# Pairing a minibinder with a strand of a Collinsella DUF2479 protein

The target was a DUF2479 domain-containing protein from Collinsella, and the sequence used may be just one domain of it. Its binding site ran along a beta strand, bordered by loops and a short helical stretch near the C-terminus.

Target sequence: MALTLSPIQFKDSKLLYIAFDDTRQEGSSALYSNEDGPDYGEKHFTLSVDRNLEYSESDGTLSCMGSLRFKMDIRLPGDENSPIVASAEGAMGAVATCPLGLSDRASTEATLAANTLSYIWAKLRTIVEQLSSQSNIGTLSLPAIDPMQLVGE

The starting minibinder had 80 residues: GVQVKIKIHMYIKRDGTKPVTTYLIRIKRDENGRVIRVIIDHVKYIIDPNGEIKILKEERTEKEVDEEELDEILKEIDND

Here is the predicted structure of the unmutated complex.
Amino acid sequence: MALTLSPIQFKDSKLLYIAFDDTRQEGSSALYSNEDGPDYGEKHFTLSVDRNLEYSESDGTLSCMGSLRFKMDIRLPGDENSPIVASAEGAMGAVATCPLGLSDRASTEATLAANTLSYIWAKLRTIVEQLSSQSNIGTLSLPAIDPMQLVGE
Amino acid sequence: GVQVKIKIHMYIKRDGTKPVTTYLIRIKRDENGRVIRVIIDHVKYIIDPNGEIKILKEERTEKEVDEEELDEILKEIDND
Repeated sequence: MALTLSPIQFKDSKLLYIAFDDTRQEGSSALYSNEDGPDYGEKHFTLSVDRNLEYSESDGTLSCMGSLRFKMDIRLPGDENSPIVASAEGAMGAVATCPLGLSDRASTEATLAANTLSYIWAKLRTIVEQLSSQSNIGTLSLPAIDPMQLVGE
Repeated sequence: GVQVKIKIHMYIKRDGTKPVTTYLIRIKRDENGRVIRVIIDHVKYIIDPNGEIKILKEERTEKEVDEEELDEILKEIDND
């Protein structure tokens, strides 16, 4: 069997913005003490994600223009009242295409969107890992998210 | 359209247990961009140190709302 290209192809991706802040708060080290004993754990991670999807078609090709925006905060010693010691936020857009007629329209749109958002998320994960690689709290990575959940419905 | 938002909280406890709370928020808007409905899938689960998952809570809330009611709901989720 010969290898053939996927009918889904990724075009144009664009990092819209990215920010990483590795803030060493004077009080954060003092708040993280052995005497306090963590009831809520040693790391508190929060993540918010928003997405946009638009579709277009031309000459038998369906295009999905997707974007993701995220914000992630890390708190130590790991409850919601602890100071933020690192944060990352950013947004990325991308375009993916596939031929029309692969399946019914709704299924085709959902599959294309899921692949587009997964592609964006993987790139954002890599960027966050790279930006945080020299941070005081170690390398941060965005968790995997089910792309069908991001598509919604 | 549908607007989609996700909120995730995760703790890593001293014994390696990871309590996780997730919200999947779908906001339905009319042609003018006004909110008409929100659907919230709220899950709490624990990942034990061996990677085994135990679901503690799984709840879907669906409600017709206006912008003010939506803002209150989103603030409550942010404070959870």

All structures and outcomes here came from computation, and none was measured experimentally.

In the starting model, the binder's first strand lay alongside the target's. Binder residues Ile6, Ile8, Met10 and Ile12 made backbone hydrogen bonds with target residues Val49, Leu47, Phe45 and Lys43, respectively. Every swap below was made in the binder, and each mutant was compared with the working design, meaning the best one up to that point.

## The first strand and the loop beyond it

The Arg14Gln mutant was compared with the starting design, and its predicted binding was judged equivalent. Sitting in the loop after the first strand, the arginine had only grazed target Gly41 and Glu42, and glutamine found no lasting partner, so there seemed little to lose. Binder Val4 gained a backbone hydrogen bond with target Arg51, to no evident benefit. The swap was not kept.

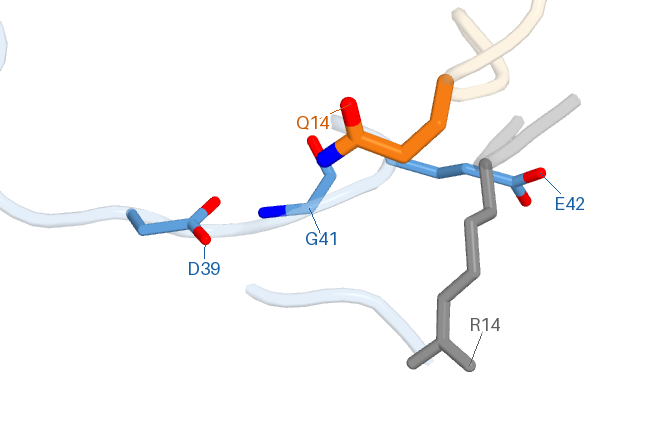
Arg14Gln near target Asp39, Gly41 and Glu42, with the old binder overlaid on the new pose, the old side chain in gray, the new in orange and target residues in blue. Only one of the repeated predictions is pictured each time, with dashes for its possible hydrogen bonds; the description keeps to bonds found in a majority of the models.

After Lys5Val and Arg14His, the binder was predicted to bind far more loosely. On the first strand, Lys5 had formed a salt bridge with target Asp50, whereas uncharged valine merely brushed that residue and Val49. The histidine hardly reached target Tyr40, although binder Ile8 gained packing against target Phe45. The lost salt bridge was a plausible cause, but the loop swap could also have contributed.

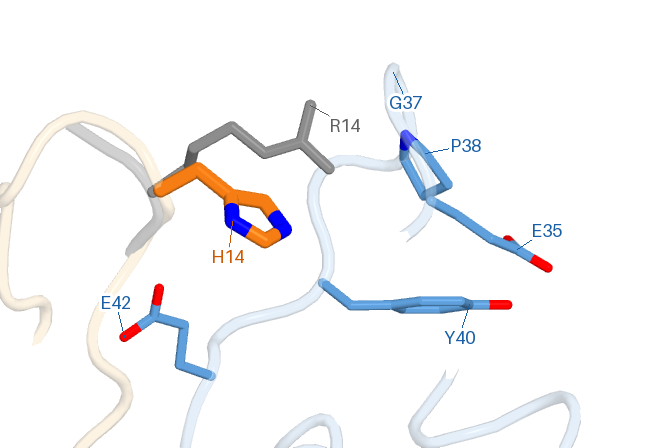
Arg14His with target Glu35, Gly37, Pro38, Tyr40 and Glu42.

With Arg14Tyr alone, the modelled interface became much weaker. Arginine's light contacts with target Gly41 and Glu42 gave way to a complex that could not be placed reliably. Since glutamine had been tolerated, this loop may accommodate flexible side chains more readily than rings, though no contacts were available to confirm it.

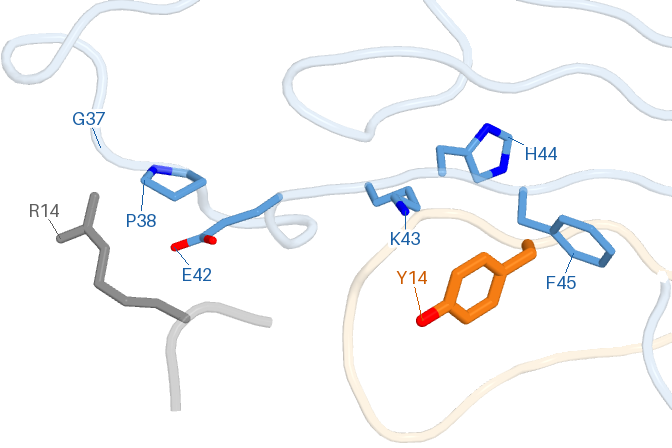
Arg14Tyr, with the mutant overlaid on the earlier design's pose, near target Glu42, Lys43, His44 and Phe45.

The Lys13Gln form was predicted to perform on a par with the working design. At the end of the first strand, lysine had only skimmed target Glu42, and glutamine did the same with Gly41 and Glu42. The positive charge apparently added little here, and the starting design stayed in place.

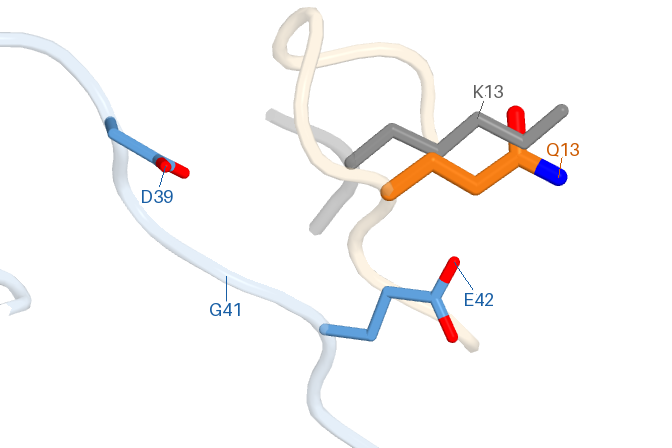
Lys13Gln beside target Asp39, Gly41 and Glu42.

## The middle of the strand and its flanks

When Ile8Arg and Met10Glu were assessed together, predicted binding was judged far worse. Isoleucine had rested against target Leu47 and methionine against target Phe45, each also pairing through its backbone. The mutant had no dependable pose. Charged groups are costly to strip of water, so they probably suited this hydrophobic patch poorly, though the two swaps' effects could not be separated.

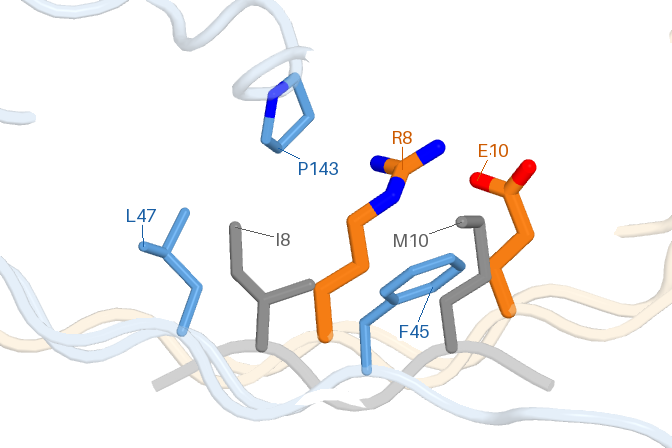
Ile8Arg and Met10Glu with target Phe45, Leu47 and Pro143.

After Lys7Glu, the binder was expected to hold on much more loosely. The lysine had made only glancing contact with target Thr46, Leu47 and Ser48, yet the mutant's position on the target was uncertain. Those contacts did not explain so large a loss. One possibility was that a negative charge at this spot was repelled by the acid-rich target.

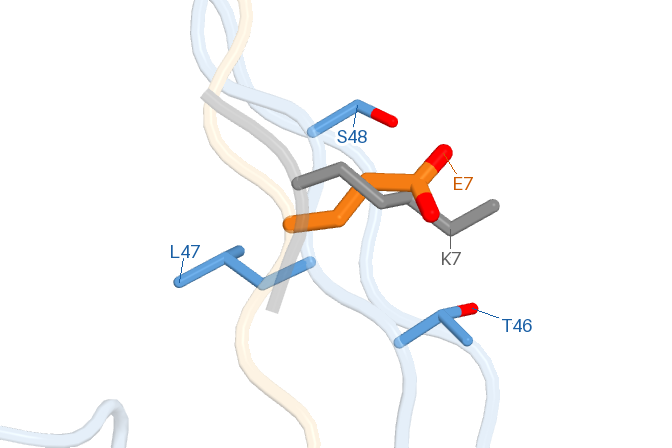
Lys7Glu opposite target Thr46, Leu47 and Ser48.

With Lys13Met and the second-strand swap Arg26Leu, the computed interface became weaker. Methionine settled against target Glu42 and leucine against target Gly152, both scarcely touched before, and binder Ile8 picked up target Phe45. The added packing did not account for the result. Removing positive charges near target Glu42 and Glu153 may have outweighed it.

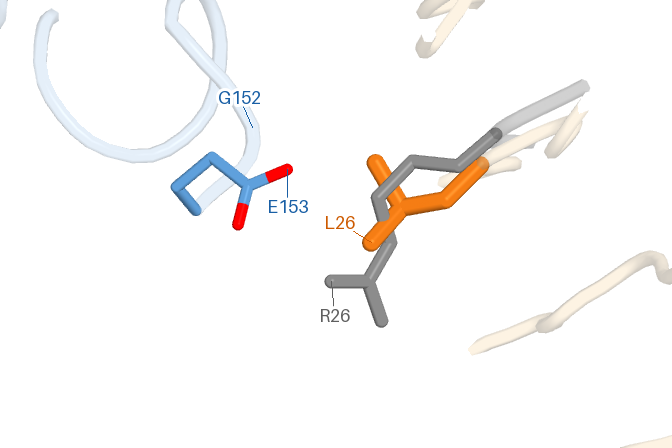
Arg26Leu near target Gly152 and Glu153.

The mutant carrying Val2Leu and Lys7Val was predicted to outperform the working design. At the start of the strand, leucine kept valine's backbone hydrogen bond to target Arg51. The new Val7 only grazed target Leu47 and Ser48, while binder His9 gained a hydrogen bond to target Thr46. Valine favors beta structure and may have steadied the middle of the strand, but neither swap was tested alone. Both were carried forward.

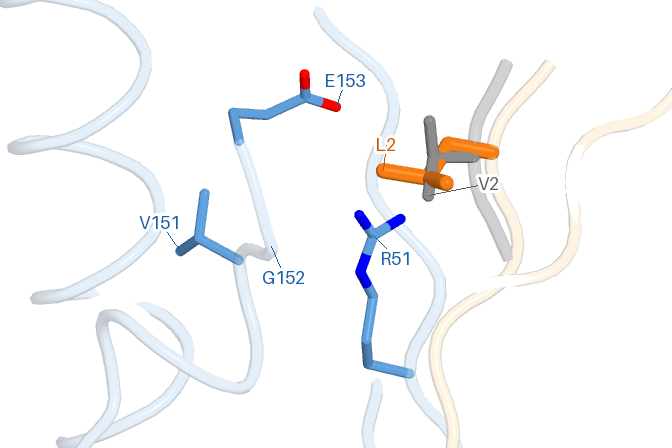
Val2Leu with target Arg51, Val151, Gly152 and Glu153.

## Around the target's hydrophobic patch

Ile6Leu and Met10Trp were next assessed against this new working design, and predicted binding was judged better. Both positions kept their backbone pairing. Leucine retained isoleucine's contact with target Leu150 and added Ile145. Where methionine had leaned on target Phe45, tryptophan's broad ring also reached Leu47, Met72 and Pro143.

Binder Ile8 lost its packing against target Leu47, and binder His9 lost a hydrogen bond to target His44. Fuller coverage of the hydrophobic surface probably more than compensated, and both swaps joined the working design.

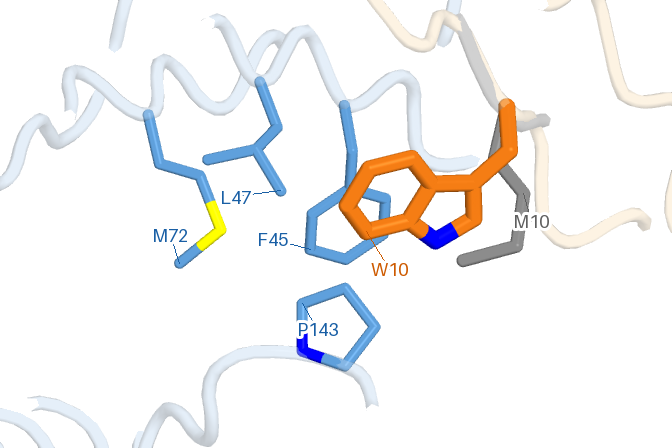
Met10Trp among target Phe45, Leu47, Met72 and Pro143.

After Ile12Glu, the binder was predicted to bind more tightly. Like isoleucine, glutamate paired with the backbone of target Lys43 and lay against Phe45, so the contacts did not explain the gain. Longer-range attraction to that lysine was conceivable, although no salt bridge appeared. Glu12 was kept.

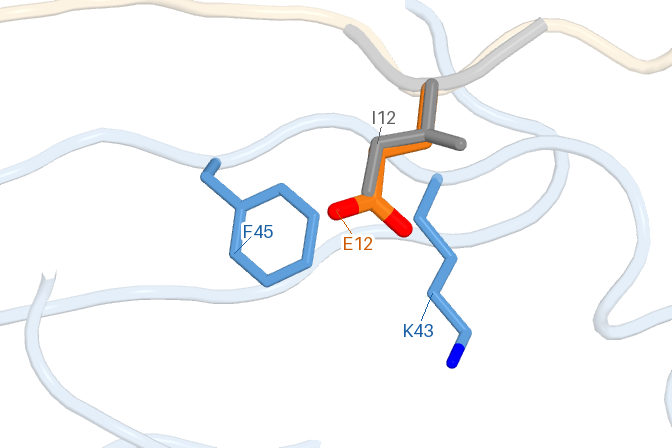
Ile12Glu beside target Lys43 and Phe45.

With Glu12Leu and Leu24Tyr, the modelled interface weakened. Leu12 preserved the backbone bond with target Lys43 but no longer packed against Phe45. On the second strand, Tyr24 kept the contact with target Gln149 and added a hydrogen bond to its backbone, while binder Leu6 lost its packing against target Leu150. The lost packing or the lost charge may have cost more than the new bond returned.

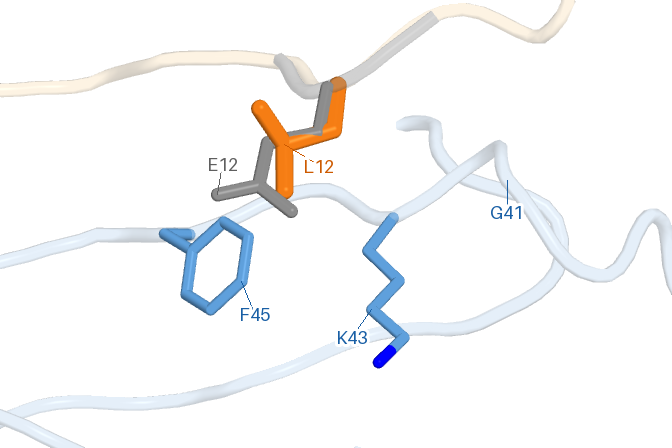
Glu12Leu with target Gly41, Lys43 and Phe45.

The form combining His9Lys with Trp10Met was predicted to perform worse than the working design. Lysine still lay against target Thr46 but lacked histidine's hydrogen bond, and methionine held target Phe45 while giving up Leu47 and Pro143. Binder Ile8 gained packing against Phe45 as binder Glu12 lost it, and binder Tyr11 lost its contacts with target Gly78 and Glu80. This fitted a role for tryptophan as an anchor, without isolating it.

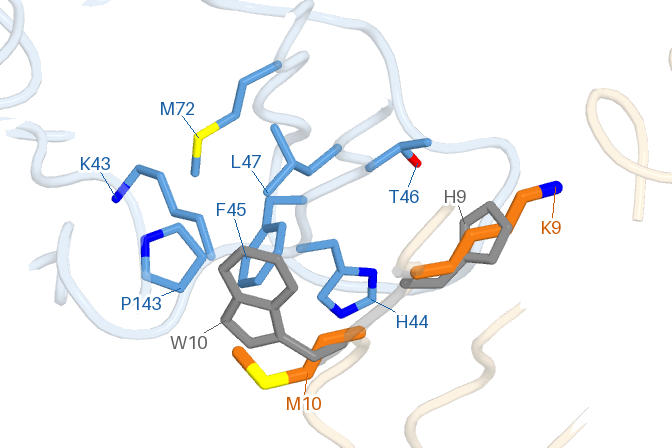
Trp10Met and His9Lys with target Phe45, Thr46, Leu47, Met72 and Pro143.

## The strand's polar face

The mutant with Lys5Tyr and Val7Ile was weighed against the working design, and its computed binding was judged worse. Tyrosine lay against target Asp50 but could not replace lysine's salt bridge, although it did remove a positive charge close to target Arg69. Isoleucine touched target Leu47 and Ser48 as lightly as valine had, and binder His9 lost its hydrogen bond to target Thr46. The missing polar interactions offered the likeliest explanation.

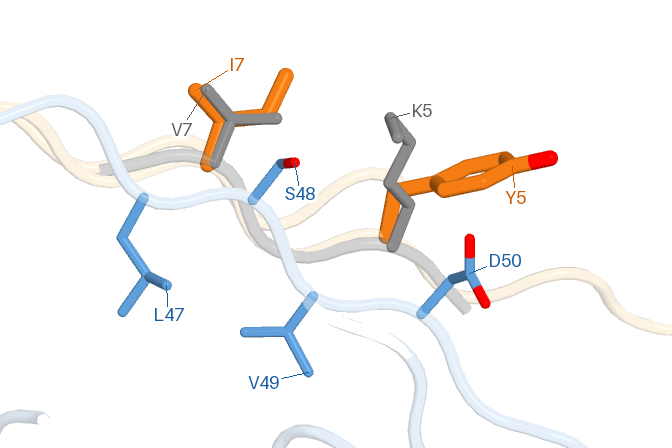
Lys5Tyr and Val7Ile along target Leu47, Ser48, Val49 and Asp50.

After Gln3Lys, the binder was expected to bind more loosely. Near the start of the strand, glutamine had only brushed target Asp50, whereas lysine formed a hydrogen bond to target Asn52. The contacts left the loss unexplained, a reminder that an extra hydrogen bond need not improve a design.

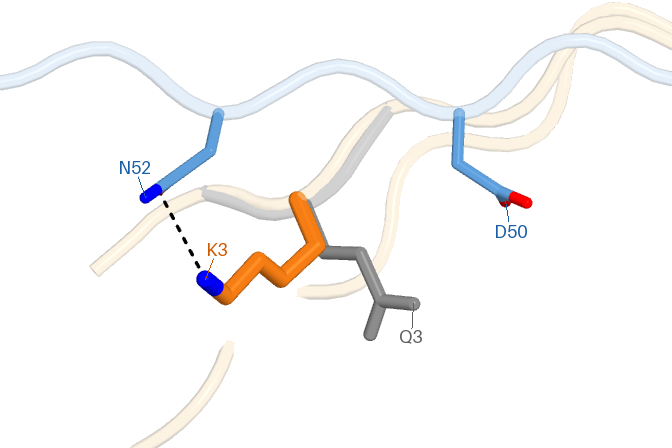
Gln3Lys near target Asp50 and Asn52.

With Lys13Arg, the predicted interface became neither stronger nor weaker. Lysine's faint contacts with target Gly41 and Glu42 were replaced by a salt bridge to Glu42. At the rim of an interface, competition from water can leave such a pair worth little, which would also fit the neutral result for glutamine here. Lys13 stayed.

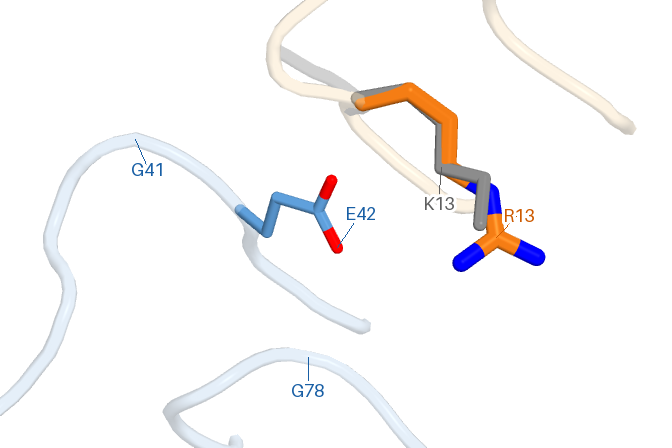
Lys13Arg with target Gly41, Glu42 and Gly78.

## Beside the target's C-terminal helix

The form with Leu6Tyr and Trp10Leu was predicted to fare far worse than the working design. Backbone pairing survived at both positions. Tyrosine kept target Ile145 but traded Leu150 for Val49, and the smaller Leu10 covered target Phe45 without reaching Leu47 or Pro143.

Binder His9 regained its hydrogen bond to target His44, but binder Tyr11 lost its bond to target Glu80, and binder Glu12 its packing against target Phe45. Moving the aromatic bulk from position 10 to position 6 seemed to match the target's shape poorly.

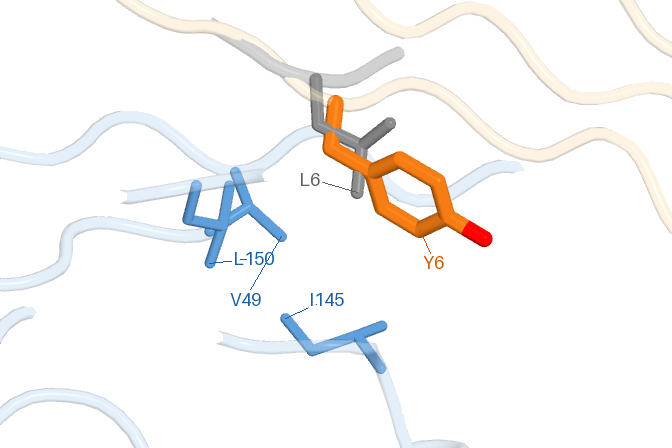
Leu6Tyr among target Val49, Ile145 and Leu150.

When Val4Asn and Tyr11Gln were assessed together, predicted binding was judged worse. Asparagine still packed against target Arg51 and Leu150 and added hydrogen bonds to the backbones of Gln149 and Leu150. However, valine's backbone pairing with Arg51 disappeared, as did binder Leu6's packing against Leu150. Glutamine kept tyrosine's contact with target His44 but lost the Gly78, Asp79 and Glu80 loop. Either set of losses could have been responsible.

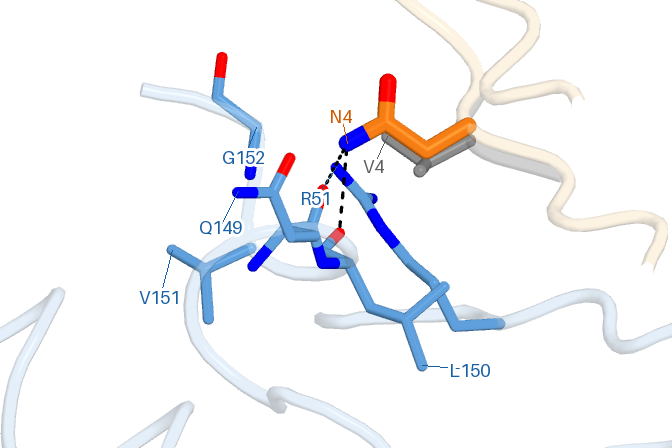
Val4Asn with target Arg51, Gln149, Leu150, Val151 and Gly152.

## The interface as a whole

The best design carried Val2Leu, Ile6Leu, Lys7Val, Met10Trp and Ile12Glu. It was predicted to bind far better than the starting design, and its interface was modelled with confidence.

Final sequence: GLQVKLVIHWYEKRDGTKPVTTYLIRIKRDENGRVIRVIIDHVKYIIDPNGEIKILKEERTEKEVDEEELDEILKEIDND

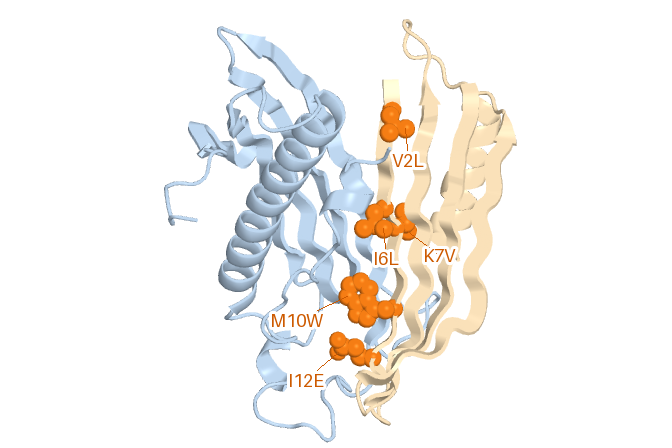
The final complex, with the target in pale blue, the binder in pale orange and the side chains that differ from the start as orange spheres.

The predictions favored a binder strand whose positions 4, 6, 8, 10 and 12 paired with the backbones of target Arg51, Val49, Leu47, Phe45 and Lys43. Along that face they preferred hydrophobic side chains of suitable size: valine at 4 and leucine at 6 against target Leu150, isoleucine retained at 8, and tryptophan at 10 across target Phe45, Leu47 and Pro143. Glutamate was preferred at 12, the only gain traced to a single swap.

Elsewhere, the favored binder had leucine at 2 and valine at 7. It kept Lys5 for a salt bridge with target Asp50, His9 for a hydrogen bond to target Thr46, Tyr11 for the target's Glu80 loop and Leu24 against target Gln149. Position 13 tolerated lysine, glutamine or arginine. Binder Arg14 formed a salt bridge with target Asp39 in the final model, though glutamine had served equally well in the starting design.

The predictions argued against lysine at 3, glutamate at 7 and tyrosine at 14. On the less direct evidence of paired swaps, they also disfavored charges at 8 and 10, shrinking the binder's Trp10, and replacing its Lys5 or Tyr11.